Our target is a DUF4375 domain-containing protein: MPEFSDAIETTESVDNSQSSGSFEQILPAHSAAIYREFQAGRVIVRDVWDNNRSELRANSLYNLLYNHLSHFRTLYEHLGSELVFNETGAFFFLKESSDDENEEHDENAFRVQVILLLIGRYFARSGRDLEYLGRPDAGLNEQDLSALASDEEYQEILRAARFEKGLPEALDYLDKRHLLFRAGAGRCFLSSAGLYFLQELVREFEQG

Our starting binder is a nanobody, numbered sequentially along its chain: EVQLVESGGGLVQAGGSLRLSCVASGITSGFPIMAWYRQPPGNERDWVATIAPRSSAYADSVKGRFTVSRDNAKNTLYLQMNSLEPEDTATYYCWDDFYSIWGQGTLVTVSS

Structure prediction before any mutation:
């Protein structure tokens, strides 16, 4: 996800024992599905929300990447990108190797930071542990979302991040990137990647 | 419990520069979003700039002329204002997101 490349950090060393026979073991349609997720600007998280079952379910694309990591790293390297694995947050993203400092990436990074931090500080001010933002049985309920949407200062900051339609547009922005999932009954919660990001932003600022 | 105190305002000629400071006192929250707003005489308060950990955003009217920055060791937010215009005349306010608090403001007057 290009707009997150500066905010996502991994130091993980992975044992890449996958063989060159991965082309035979991976259906072309599955490899193409991974590529389409990255083209859409999405991270590939280990667990995705299934609205029909009301539960988190394993993401087969994540498992495919994990089981064939060296293959996909080599593939994307030859396509001019870096496949990044964040084990703590349990997600993959694609970092462009020609990733220049450009205004679009900076603007998108600001947008994501602002949304996550506004959500996080709301939760913290209510006395709730930030980890519960990532739980499908917790997160933000309809009352939380209404409170966030009615706060005048939130509306101004969301407008500054160019979310003219306010909180609904901001949540949709995260949802489209798989940083947030919409659960039934008007609730939402952060994906493992979204939560990891928020926690990193807070941790980096603490003890500054 | 937390207070924001702006300083650095004053009278300046058009084309000049000023640097505003906002010192936060009390226990900080660890949540990093702060902003500058301004209220021109007889008008509503307008957003100027917001700072986040790894980026900043600016109102179109000040982009390229104003720079927001922060010194976390001093709990101080800055606004560097260059190429000032009479339309920049306003009371400038510092705002902290976590506590939802404002400073008392500092007046900037830009004369032609």
């Amino acid at each position: 996800m290009p707009e997150f490349s500066d905010a996502i950090e991994t130091t993980e060393s992975v044992d890449n024992s996958q063989s060159s026979g991965s082309f035979e073991q991976i259906l072309p349609a599955h490899s193409a599905a991974i590529y389409r997720e990255f083209q859409a600007g999405r991270v590939i998280v280990r667990d995705v929300w299934d609205n029909n079952r009301s539960e988190l379910r394993a993401n087969s694309l994540y498992n495919l990447l994990y089981n064939h990591l060296s293959h996909f790293r080599t593939l994307y390297e030859h396509l001019g990108s870096e496949l990044v694995f964040n084990e703590t947050g349990a997600f993959f993203f694609l970092k462009e190797s020609s990733d220049d400092e450009n205004e679009e990436h900076d603007e998108n990074a600001f947008r994501v930071q602002v949304i996550l931090l506004l959500i996080g500080r709301y939760f913290a001010r209510s006395g709730r542990d930030l980890e519960y933002l990532g739980r499908p049985d917790a997160g933000l309920n309809e009352q939380d979302l209404s409170a966030l949407a009615s706060d005048e200062e939130y509306q101004e900051i969301l407008r500054a991040a160019r979310f003219e339609k306010g909180l609904p547009e901001a949540l949709d922005y995260l949802d489209k990137r798989h940083l947030l999932f919409r659960a039934g009954a008007g609730r939402c919660f952060l994906s493992s990647a979204g939560l990891y990001f928020l926690q990193e932003l807070v941790r980096e600022f603490e003890q500054g | 419990e937390v207070q924001l105190v702006e300083s650095g305002g004053g009278l300046v000629q058009a084309g000049g520069s000023l640097r505003l400071s906002c010192v936060a006192s009390g226990i900080t929250s660890g949540f990093p979003i702060m902003a500058w707003y301004r209220q021109p005489p007889g008008n509503e308060r307008d957003w100027v700039a917001t700072i986040a950990p790894r980026s900043s955003a600016y109102a179109d009217s000040v982009k390229g002329r104003f720079t927001v920055s922060r010194d976390n060791a001093k709990n101080t937010l800055y606004l560097q204002m260059n190429s000032l215009e009479p339309e920049d005349t306003a009371t400038y306010y510092c705002w902290d997101d976590f506590y939802s608090i404002w400073g008392q403001g500092t007046l900037v007057t830009v004369s032609s």

All structures and binding effects here, however plausible, are computed rather than measured.

The I33P+S55Y+D97N variant, set against the starting design, our template, is predicted to be a weaker binder. In the template, I33 in CDR1 rests on the target's V114 and L117, S55 in CDR2 hydrogen-bonds to its Q113, and D97 in CDR3 forms a salt bridge with its R121. The variant cannot be placed reliably, so its contacts are unknown, but asparagine lacks the charge for that bridge, and proline may distort CDR1.

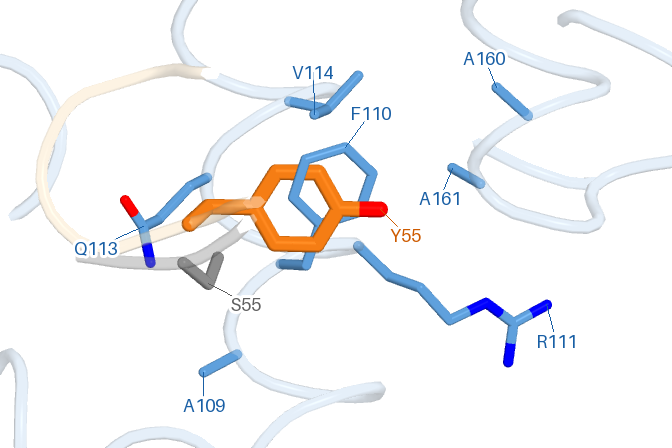
S55Y is overlaid on the template's pose near target F110 and Q113, with the old side chain gray, the new one orange and target residues blue. In every panel, a dashed line is a polar contact in that particular model; the text goes by what most predictions agree on, which may be fewer bonds.

With W95S+F98W+S100T in place, predicted binding is weaker than for the template. These CDR3 positions normally work side by side: W95 lies against target E153 and I157, F98 against target R121 and R125, and S100 hydrogen-bonds to that R125. No dependable complex emerges, though shrinking tryptophan to serine plausibly gives up useful packing.

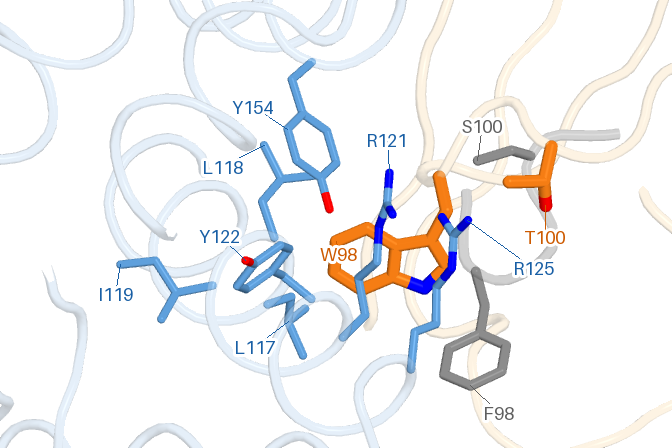
F98W and S100T are overlaid on the template's pose beside target R121 and R125.

Following P32F+S56L+D97Q, the nanobody is expected to bind more weakly. The template's P32 sits on target L117 and F205, while its S56 only grazes target F110. The new arrangement is uncertain. Glutamine cannot keep the salt bridge to target R121, and losing proline may make CDR1 more flexible.

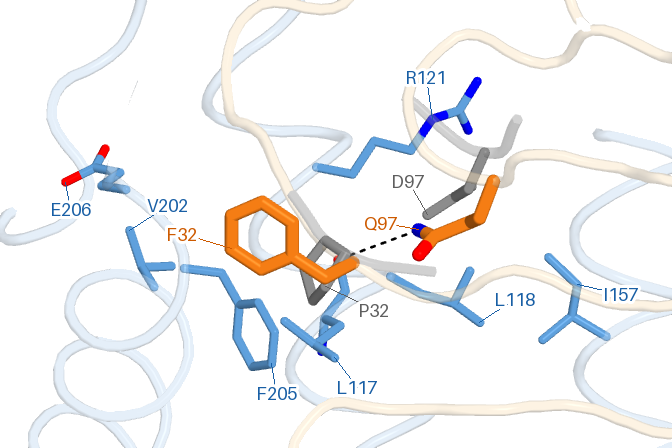
D97Q and P32F appear with target L117, R121 and F205.

The modelled grip of G30A+P53N+F98K on the target loosens. Binder G30 is peripheral, but P53 covers the target's L117 and L201, a greasy spot for asparagine. Lysine at 98 would bring positive charge toward target R121 and R125. Both explanations are inferences, since the variant finds no convincing position.

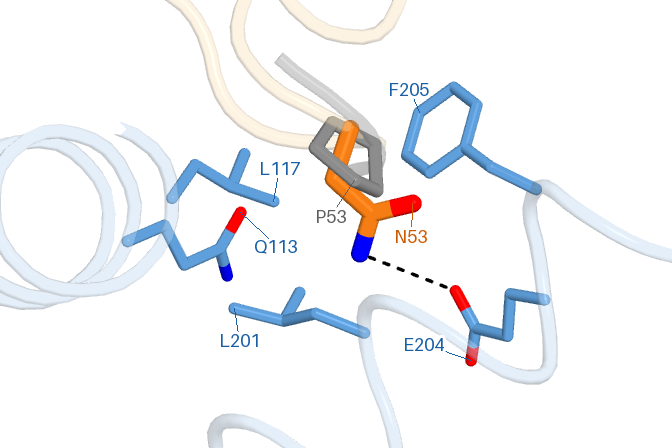
P53N is shown with target L117, L201 and F205.

Bottom line on F31L+P32L: poorer predicted binding. The template's F31 nestles among target residues including L117, G120, R121 and V202, with P32 alongside. Leucines keep this stretch hydrophobic, so shape may matter here, although we have no trustworthy structure to check.

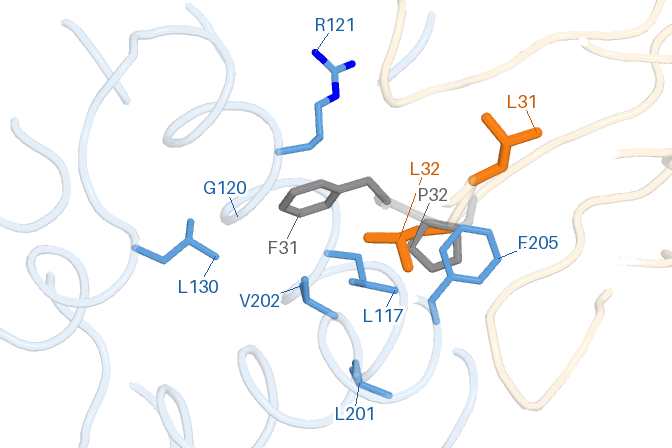
F31L and P32L are overlaid on the template's pose among target L117, G120, R121 and F205.

The G30L+F31M+S55G design is also computed to be a weaker binder than the template. It removes the aromatic ring at 31 and the hydroxyl at 55, a hydrogen-bond partner for target Q113, and replaces a flexible glycine near target F205. With its placement unresolved, any of these could be responsible.

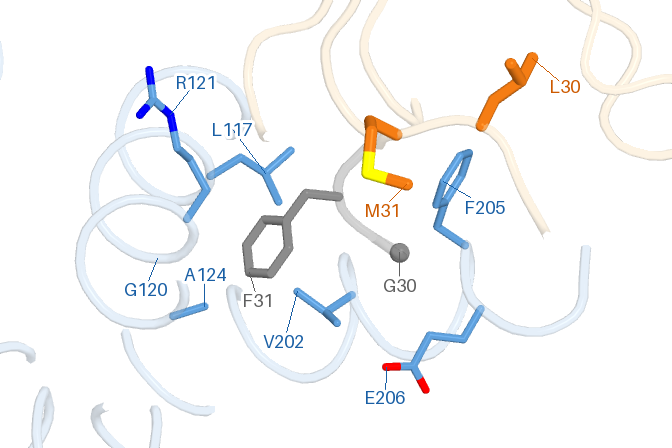
F31M and G30L are overlaid on the template's pose near target R121, V202 and F205.

With A52V+R54Y+A57R in place, predicted binding is far stronger than for the template. V52 keeps alanine's contacts with target F110 and Q113 and reaches L117 as well. Y54 gives up a salt bridge to target E204, but retains the backbone hydrogen bond to Q113 and leans on L201. R57 stays on target F110 and adds a salt bridge to E107 and a hydrogen bond to the A160 backbone, despite the target's positive R162 nearby.

Meanwhile, binder F31 lets go of target L117, G120 and R121. A fuller CDR2 fit probably outweighs that loss, though no single substitution can take the credit. This design becomes the template.

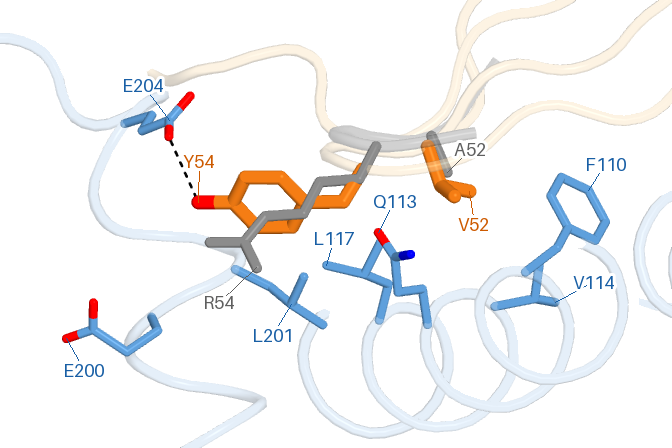
R54Y and A52V appear with target F110, Q113, L117 and L201.

Following G30I+S55Y+D97E, the nanobody is predicted to bind far more weakly. I30 stays at the margin. Y55 trades serine's hydrogen bond to the target's D106 backbone for broader packing on D106, A109, F110 and Q113, and E97 preserves the salt bridge to target R121. Elsewhere, binder N72 and S100 slip off target F205 and E153, respectively. These contacts do not readily explain so large a drop.

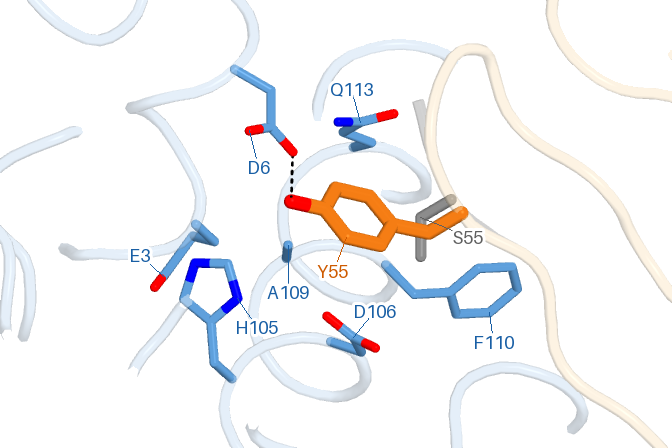
S55Y is shown with target D106, A109, F110 and Q113.

The computed grip of T28I+G30Y+D97T loosens sharply. Position 28 loses its faint touch on target Q207, while Y30 now lies against target E206. T97 keeps the backbone hydrogen bond to target R121 but loses both the salt bridge and the packing there, which may be part of the cost.

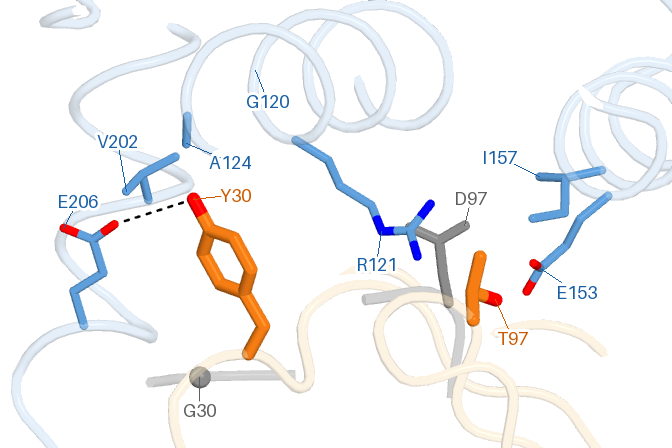
D97T and G30Y appear with target R121, I157 and E206.

Bottom line on T28Q+S55F+W95L: much poorer predicted binding. The template's T28 hardly participates, but S55 hydrogen-bonds to the target's D106 backbone and W95 rests on its I157. The variant has no reliable bound structure. Phenylalanine cannot make serine's bond, and leucine offers less surface than tryptophan, so either may hurt.

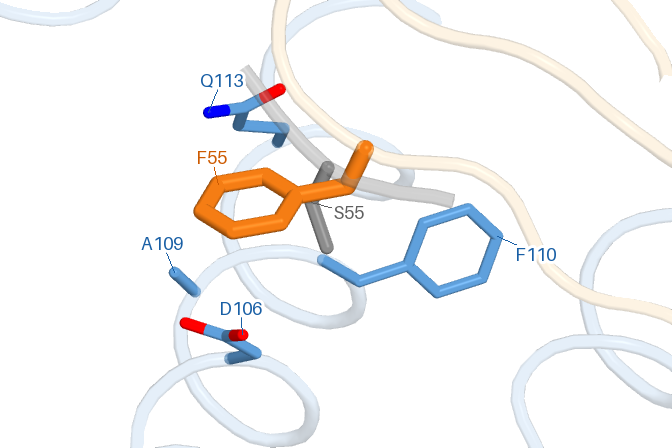
S55F is shown beside target D106, A109, F110 and Q113.

The P53I+Y54E variant, set against the template, is expected to be a far weaker binder. P53 ordinarily meets target L117, L201 and F205, and Y54 lies along target Q113 and L201. We cannot tell where the variant settles, but it loses a rigid proline and an aromatic ring, and would put negative charge near target E204.

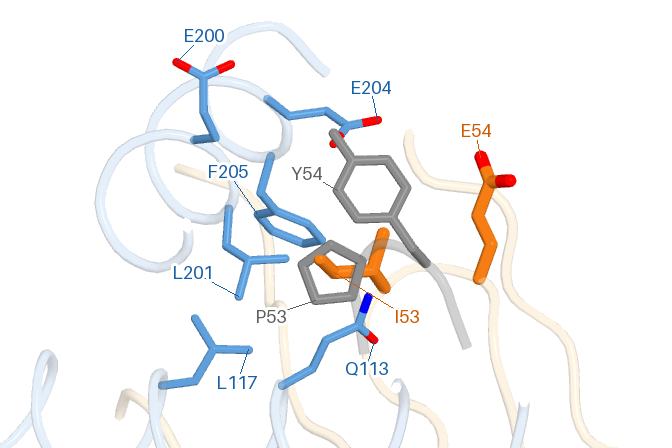
P53I and Y54E appear with target Q113, L201 and E204.

With I33L+D97F in place, modelled binding is stronger than for the template. L33 keeps target L117 but drops L118. F97 sacrifices the salt bridge to target R121, yet holds the backbone hydrogen bond and extends its packing from target R121 and I157 to L118 and Y154. This site seems to welcome a ring large enough to cover its hydrophobic surface, something asparagine, glutamine, glutamate and threonine do not offer. Both substitutions join the template.

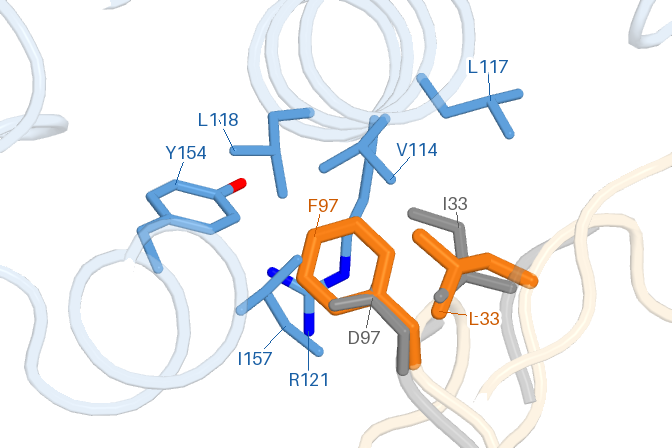
D97F and I33L are shown among target L117, L118, R121, Y154 and I157.

Following V52H+P53V+Y99A, the nanobody is predicted to bind much more weakly. The template's V52 fits against target F110, Q113 and L117, and its P53 against L201 and F205. Histidine may be too large or polar there. Binder Y99 has no lasting target contact but could support CDR3. The new geometry is too uncertain to decide.

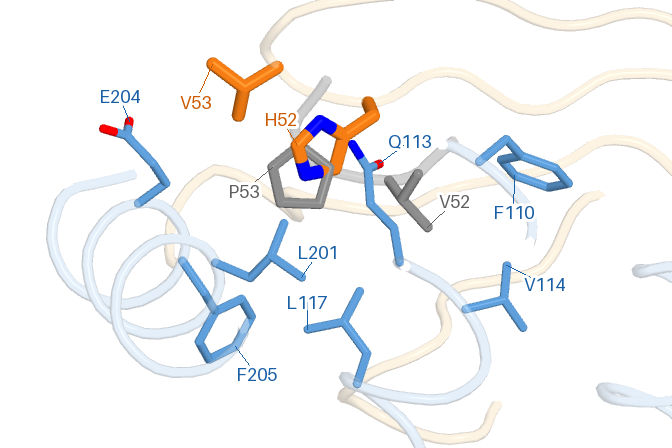
V52H and P53V appear with target F110, Q113, L117 and L201.

The expected grip of T28V+F98I+S100D loosens greatly. In the template, T28 is marginal, F98 presses on target L117 and R121, and S100 hydrogen-bonds to target E153. No credible complex results, but aspartate would plausibly repel that glutamate, and isoleucine lacks phenylalanine's flat face.

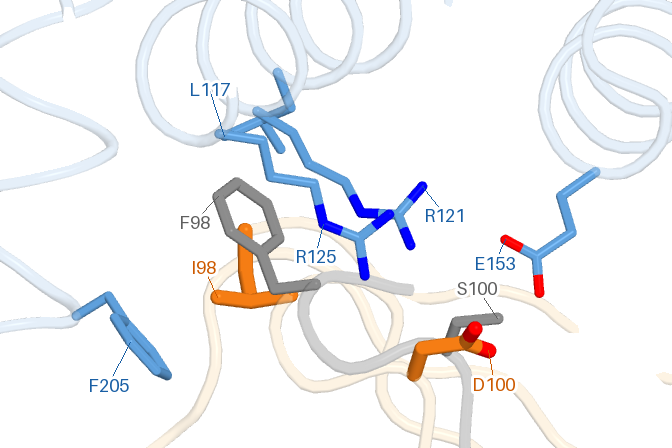
F98I and S100D are shown with target L117, R121 and E153.

Bottom line on F31L+T50N+V52L: far poorer computed binding. By now binder F31 only brushes target F205, whereas T50 and V52 both bear on target F110. That casts suspicion on the more polar asparagine and the longer leucine, though the variant's own contacts remain unknown.

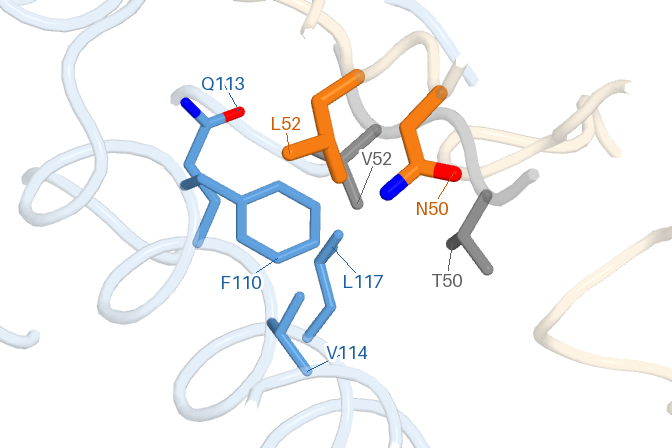
V52L and T50N appear with target F110, Q113, V114 and L117.

The I27Y+P32W+S56W design, set against the template, is predicted to be a stronger binder. Where P32 met target L117 and F205, W32 spans L117, G120, R121 and V202, much of the surface that binder F31 covered at the start. Y27 makes no persistent contact, and W56, like serine, only skims target F110. Binder S29 and S55 lose hydrogen bonds to target F205 and Q113, respectively. Refilling the vacated patch is the likeliest benefit, though W32 is not tested alone. All three substitutions are kept.

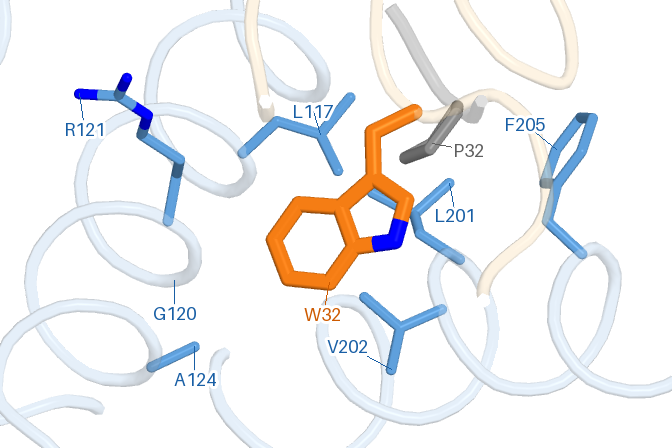
P32W is shown among target L117, G120, R121 and V202.

The best design overall thus carries I27Y+P32W+I33L+A52V+R54Y+S56W+A57R+D97F and is predicted to bind far better than the start. Here is its sequence: EVQLVESGGGLVQAGGSLRLSCVASGYTSGFWLMAWYRQPPGNERDWVATIVPYSWRYADSVKGRFTVSRDNAKNTLYLQMNSLEPEDTATYYCWDFFYSIWGQGTLVTVSS

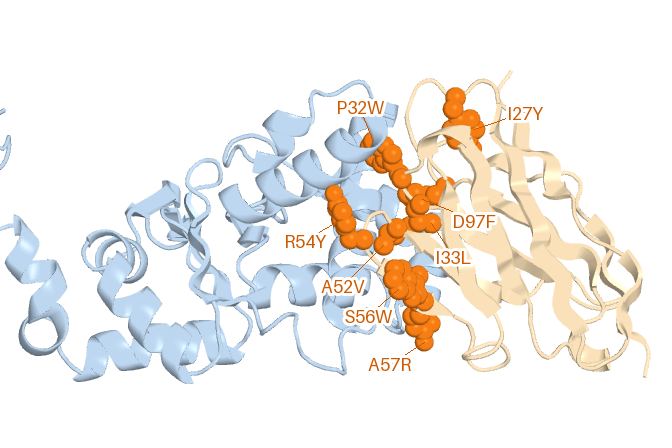
The final complex shows the target in pale blue and the binder in pale orange, with substituted side chains as orange spheres.

So what does this target want? The predictions favor well-fitted hydrophobic side chains on its helices, anchored by backbone hydrogen bonds. In CDR1, that means an aromatic ring on target L117, G120, R121 and V202, here supplied by W32. In CDR2, they favor compact T50, V52 and S55 around target F110, P53 and Y54 on target L201, and a long R57 reaching the target's A160 backbone. In CDR3, they favor aromatic W95, F97 and F98 across target I157, Y154, L118 and R121, with a small neutral hydrogen-bond donor, S100, facing target E153.

They lean against bulky rings at binder position 55, side chains larger than valine at 52, replacing P53, removing the rings at 95 or 98, and placing acids near target E153 or E204. These cautions are inferred from substitutions made in groups. The starting salt bridges at binder positions 54 and 97, however, appear expendable when aromatic packing takes their place.